Engineer: The target is a putative restriction endonuclease domain-containing protein from Cyanophyceae, possibly just one domain of it.

Target sequence: MTTTQTIPQLLTFDDYINQYPDDGQQYELIAGKLLAMMRPIGKHEEIGGFVSGTLFLEINRQQLPYFIPNTAAVKPLRPHTGYLPDIIVLDRENLVNDLYWETASSISLATSAKLIIEIVSSNWRDDYLKKFDDYEQLGIAEYWIIDYLAKGSARYIGSPKEPTISIYQLIDGEYQGNLFKQDQRLISGVFPELNLTANQIFRARA

Starting minibinder, 67 residues: DLEDLLDDVDDDEEARRALIAFMARTGSAANARFLRRLFRDPFDGADDDDMKYVVEVLREILREMQQ

Co-folded model of the target and the binder:
């Protein structure tokens, strides 16, 4: 409080989107600091591409007013924070109400998004804890955690540990989760007719 | 000294509750709710990496509160 050193200023979300580095890297905003995202391995990208492609086909098949951008930042209720989810499904009909979309490819309203998907990497605890809590509090209708490396603790993915997809649906302000493993068919509220199994996702092949 | 404080609360449930109450009173409501979830639903068989995660989260929240 009475220090001789300057306390570093924490970036706001507006600072984050307006001062985003033009160096080819992707950044999240964590506790007011830019955190460079680790470069994902190929399998992570194969799963991401397969899931987004499969959901794109389902969106078209059902003529839903959704789309999947290459990237979009999410402004949660937690101050000084900005996330770049691996996959986000946006609602064109509600997105017009989100002031952050047009100029910054970002959302601040839960109604702008139907679904967020995180594919587990080295930072698996964030997916099950910090991001889980922030997406829940923001009110994102559905949240998937694709844990193809079985990194989550047994509390989250069961025992013995195996590759698991967790699908959380927001019910009365709280996420209610179901686990999908092996050849179990995913059950999604946002995509109720989706015909996709957990193993298809882990293999990244139909 | 934040690191010493965090070490002191590691095994003391009453101290952890007091820290959460302090942060909830002086920080954002989102941080308070997250902290209550984190401590109410602890890691099953928590290892050193779980505790490092908790410490880092608390440091992030405290840095935020200094603004």

Where is the site?

Analyst: It spans the target's helical residues from R125 to Q137, plus R155, Y156 and loops around L10 and R78. All structures and binding outcomes here are a model's predictions, not measurements.

Engineer: Each round edits the best design so far, the parent. What do E3R and R63A do?

Analyst: Binder E3, in helix 1, has no stable contact, while R63, in helix 4, lies against target L10 and K33. Predicted affinity rises, and both edits are kept. R3 finds no lasting partner, and A63 grazes target L10. Removing a positive charge beside target K33 plausibly helps, but this round cannot separate the edits.

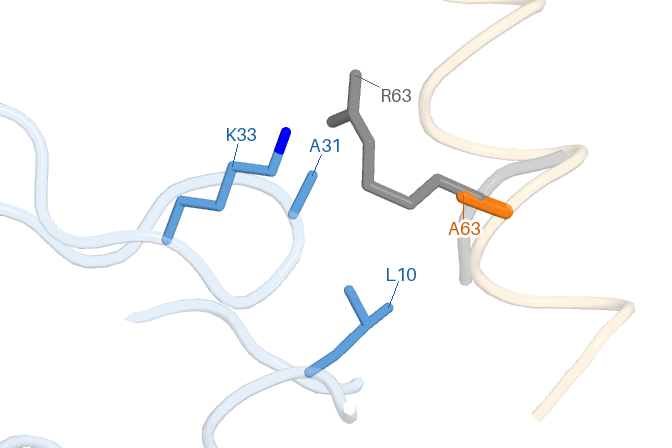
Binder edit R63A, with the old side chain gray, the new one orange, and target L10, A31 and K33 blue. Here and below, any dashes link polar atoms that lie close in one sampled model; only those that persist from model to model count as bonds in the text.

Engineer: What about P42L in helix 3?

Analyst: P42 touches target L129, and its backbone hydrogen-bonds to target S153. The modelled interface improves, so L42 joins the parent. Leucine keeps only the L129 contact. Binder R37, L38 and D41 now also meet that residue, while binder F43 loses its contacts. Replacing proline may let the helix settle around this hydrophobic spot.

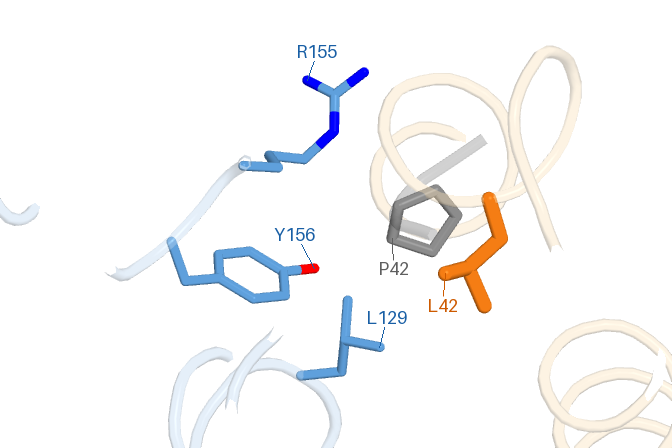
Binder edit P42L with target L129, R155 and Y156.

Engineer: And R25A with V57T?

Analyst: Binder R25, in helix 2, has no regular partner, and V57, in helix 4, brushes target K130. The predicted effect is negative, so the parent stays. A25 remains free. Binder T57 and Y53 rest against K130, but binder A30 and F34 lose target Q137 and R78, respectively, suggesting a shifted pose.

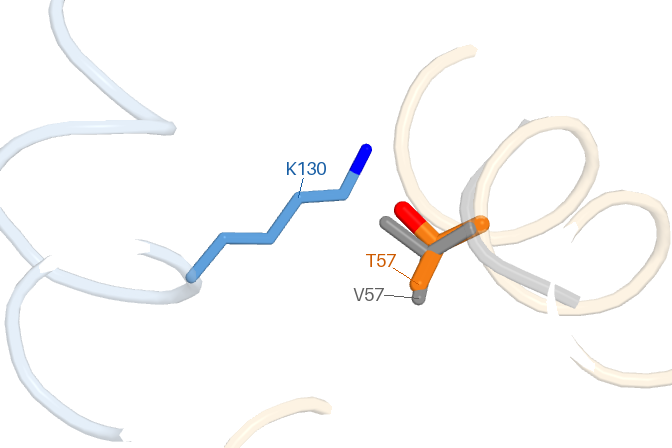
Binder edit V57T with target K130.

Engineer: How do L42P and A63R fare together?

Analyst: L42 sits against target L129, and A63 skims target L10. Predicted affinity falls sharply. P42 only grazes target R155, binder R37 and D41 leave L129, and R63 again approaches target K33. This undoes the favorable leucine edit, and charge repulsion probably adds to the cost.

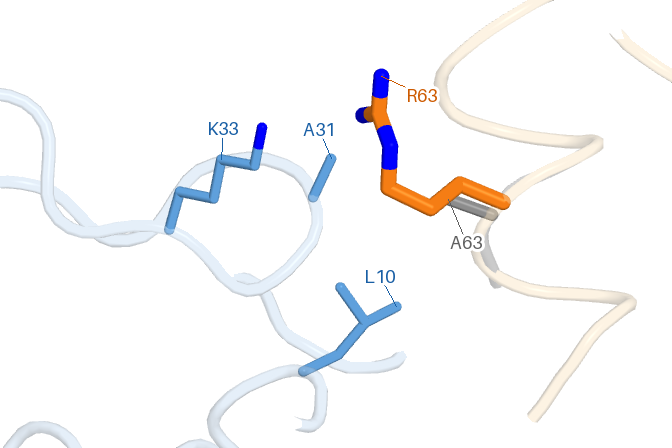
Binder edit A63R with target L10, A31 and K33.

Engineer: What does I61R do in helix 4?

Analyst: I61 lightly touches target R78. The variant is a poorer predicted binder. R61 presses against that arginine, and although binder E64 gains a salt bridge to it, binder F34 loses contact with it. Crowding two positive charges may be the problem.

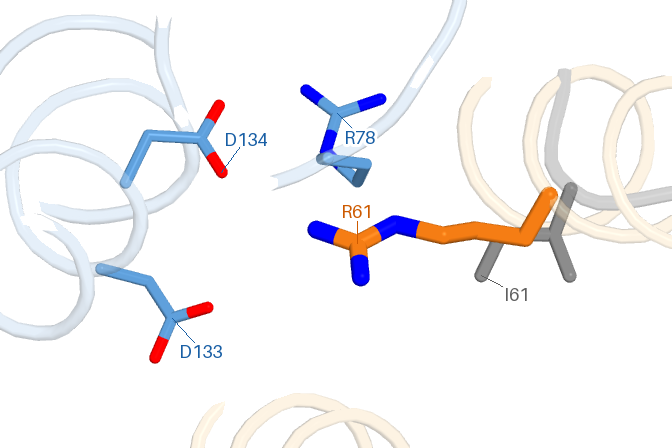
Binder edit I61R with target R78, D133 and D134.

Engineer: And R40K with E64D?

Analyst: Binder R40 lies near the like charge of target R155, and E64 rests on target R78 and P79. The modelled interface deteriorates badly. K40 holds no contact, D64 keeps only P79, and binder R37 loses its salt bridge to target D133. Both edits preserve charge, so reach or shape probably matters.

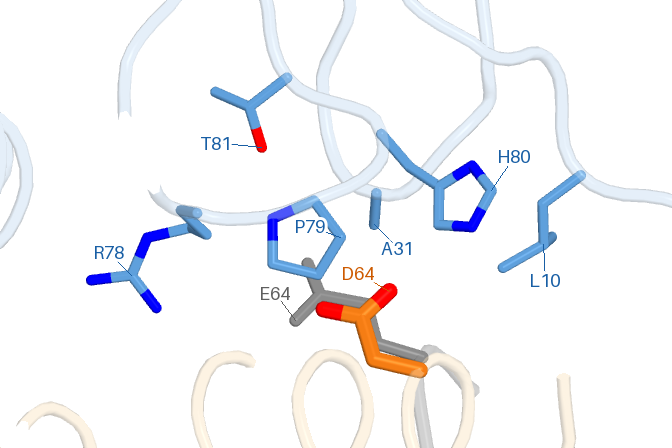
Binder edit E64D with target residues including R78, P79 and H80.

Engineer: What happens with D50R and Y53L in helix 4?

Analyst: D50 forms a salt bridge with target R125. Y53 lies against target R125 and L129 and hydrogen-bonds to target D126. By the model, this variant is far less likely to bind. It cannot be placed reliably, so new contacts are unknown. Charge reversal and loss of the tyrosine could both contribute.

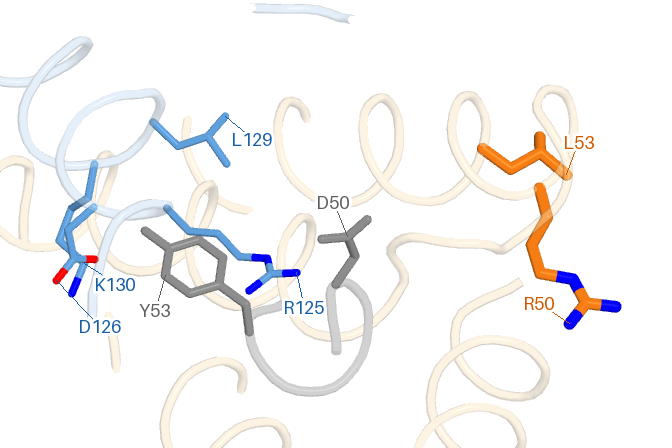
Binder edits Y53L and D50R, overlaid on the parent's pose, with target R125, D126, L129 and K130.

Engineer: How about R37M with E60Q?

Analyst: Binder R37 touches target L129 and F132 and pairs with the charges of target D133 and E136. Binder E60 touches target A31 and bridges to target K130. The predicted effect is strongly negative. M37 lies against L129 and D133, while Q60 keeps A31 and hydrogen-bonds to K130. Losing the salt bridges is the likely cost, though each edit's share is unknown.

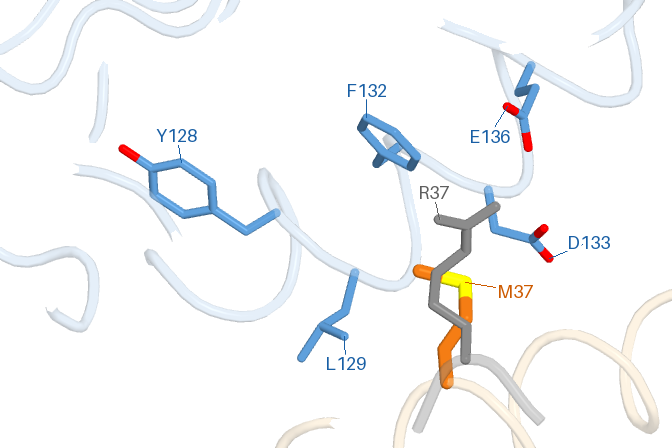
Binder edit R37M with target Y128, L129, F132, D133 and E136.

Engineer: And A30G in helix 3?

Analyst: The backbone of A30 hydrogen-bonds to target Q137. Predicted affinity falls. G30 loses that bond, and binder R33 and F34 slip off target Q137 and R78, respectively. Glycine's flexibility may loosen this end of the helix.

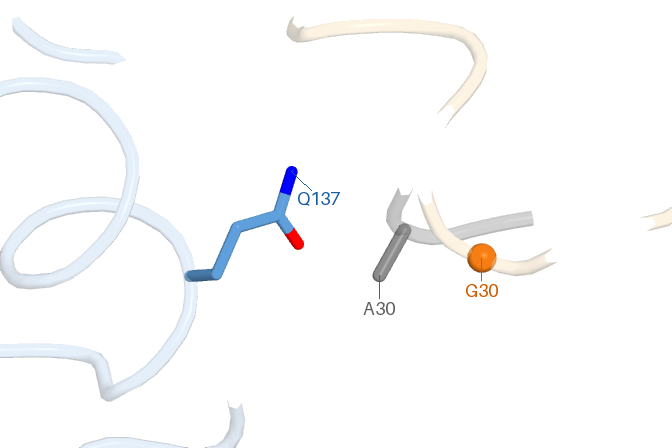
Binder edit A30G with target Q137.

Engineer: What comes of R3K with D49H?

Analyst: R3 only brushes target Q5, as D49 does target R125. This is a much poorer predicted binder. K3 has no stable partner, H49 still grazes R125, and binder A30 and F34 lose target Q137 and R78. Removing negative charge near R125 might matter, but the contacts hardly explain so large a drop.

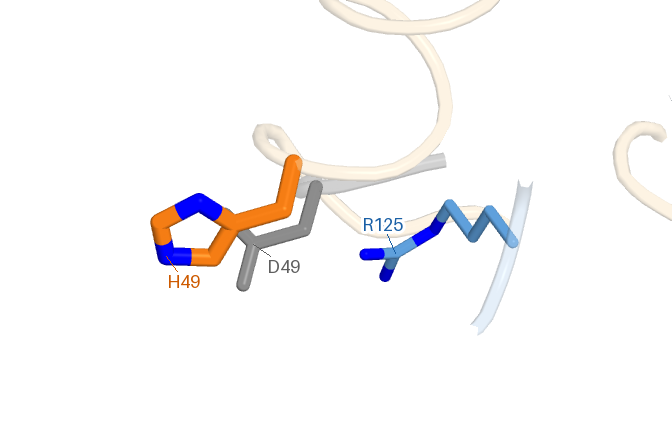
Binder edit D49H with target R125.

Engineer: And L38F with Q67S?

Analyst: L38 meets target L129. Q67, the binder's last residue, hydrogen-bonds to the target backbone at P8 and L10 and rests against target L10 and H80. Predicted affinity falls steeply. F38 still meets L129, while S67 touches L10 and bonds to H80 instead of the backbone. Binder D41 loses its salt bridge to target R155. Serine may be too short, or phenylalanine too bulky.

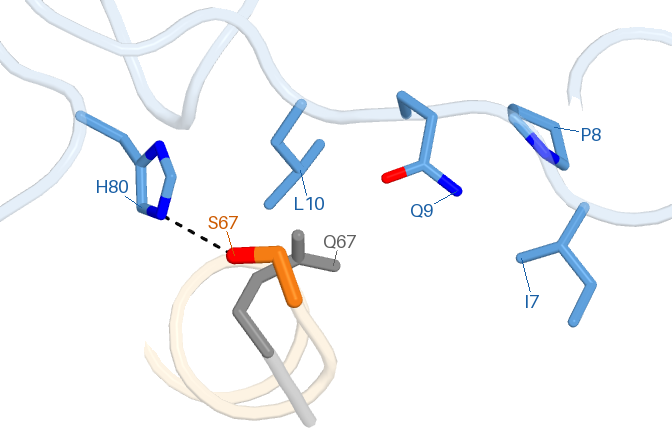
Binder edit Q67S with target I7, P8, Q9, L10 and H80.

Engineer: What about R3E with Q67A?

Analyst: R3 skims target Q5, and Q67 makes those backbone bonds. The modelled interface deteriorates greatly. E3 has no lasting contact, and A67 retains only its packing against target L10. Alanine's side chain cannot hydrogen-bond, a plausible cause, though E3 may contribute.

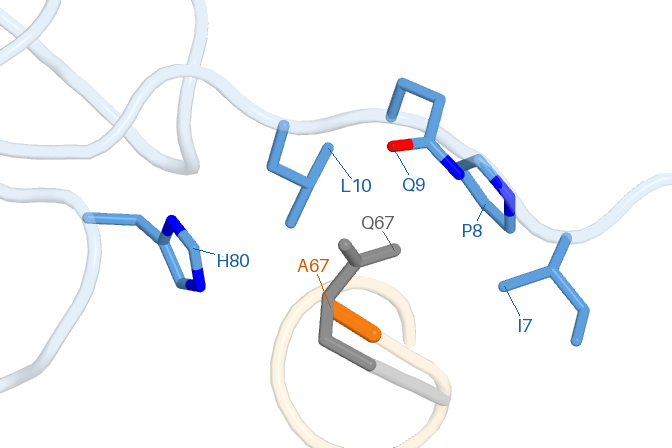
Binder edit Q67A with target I7, P8, Q9, L10 and H80.

Engineer: What does V57T do alone?

Analyst: V57 makes glancing contact with target K130. The variant is less likely to bind, by the model. Binder T57 and Y53 again settle against K130, while binder A30, F34 and D41 lose contacts. The polar substitution is thus unfavorable without R25A, perhaps because it shifts helix 3.

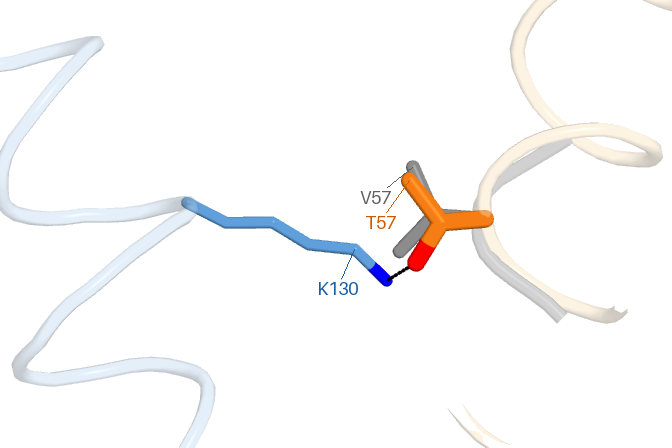
Binder edit V57T beside target K130.

Engineer: And D44P, in the loop after helix 3?

Analyst: D44 has no consistent target contact. The predicted effect is negative. P44 has none either, yet binder A30, E64 and Q67 lose target Q137, R78 and H80, respectively. Proline might constrain the loop, but no direct contact explains the result.

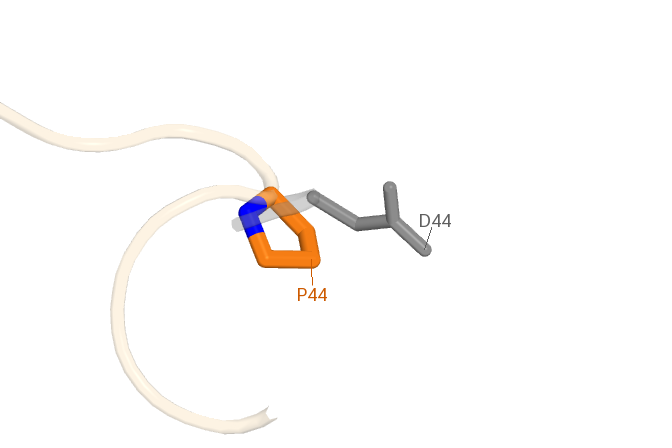
Binder edit D44P, with no target residue near enough to draw.

Engineer: How do R3S and F34T fare?

Analyst: R3 grazes target Q5, while F34 nestles among target R78, L129, K130 and D133. The result is a far poorer predicted binder. S3 has no steady partner, and T34 hydrogen-bonds to R78 and D133. Those bonds probably cannot replace the ring's broad packing, although F34T is not isolated here.

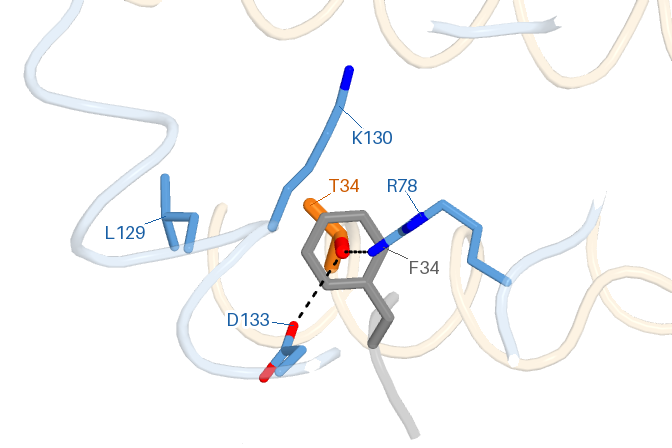
Binder edit F34T with target R78, L129, K130 and D133.

Engineer: What about Y53V?

Analyst: Y53 lies across target R125 and L129 and bonds to target D126. Predicted affinity falls dramatically. No reliable placement emerges. This single edit shows that the position matters, presumably because valine lacks tyrosine's reach, ring and hydroxyl.

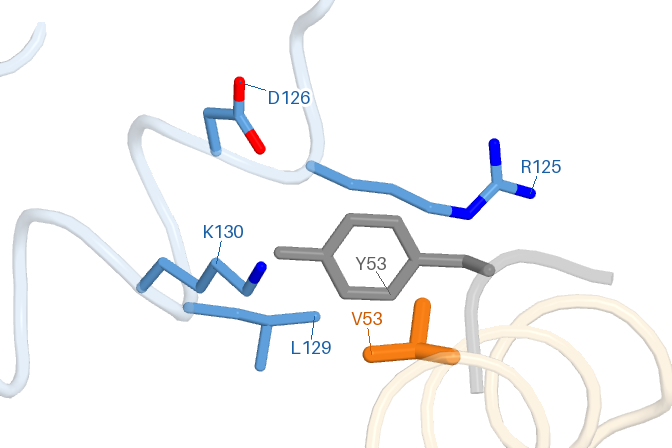
Binder edit Y53V with target R125, D126, L129 and K130.

Engineer: And L38V in helix 3?

Analyst: L38 rests against target L129. The modelled interface deteriorates. V38 scarcely reaches it, and binder A30, E64 and Q67 lose contacts. The shorter side chain likely covers the target leucine less well.

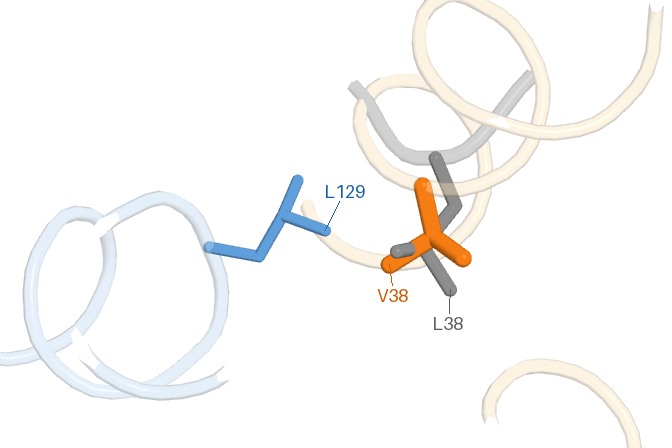
Binder edit L38V with target L129.

Engineer: Which design is best overall?

Analyst: It is the parent from the second round, carrying E3R, P42L and R63A. It is a far better predicted binder than the start, with a confidently modelled interface.

Final sequence: DLRDLLDDVDDDEEARRALIAFMARTGSAANARFLRRLFRDLFDGADDDDMKYVVEVLREILAEMQQ

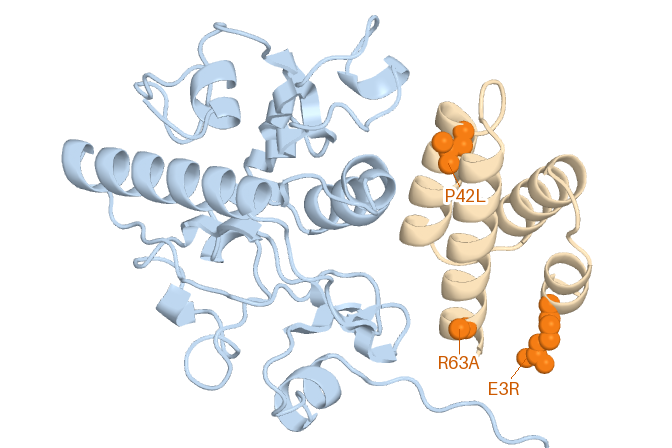
The final complex, with the target pale blue, the binder pale orange and side chains that differ from the start as orange spheres.

Engineer: What does this target want from a binder?

Analyst: The predictions favor hydrophobic cover around target L129, from binder leucines at 38 and 42, an aromatic ring at 34 and tyrosine at 53. Around that core, they favor complementary charges: binder R37 facing target D133 and E136, binder D47 and D50 facing target R125, binder D41 facing target R155, and binder E60 facing target K130. Long polar side chains at binder 64 and 67 appear suited to the target's loops, though the edits supporting these positions, the charges and F34 all come in pairs.

On the binder, the predictions disfavor glycine at 30, proline at 42 or 44, valine at 38 or 53, threonine at 57 and arginine at 61. A small neutral residue seems preferable at 63, beside target K33. Binder R3 is retained, but its own contribution remains unresolved.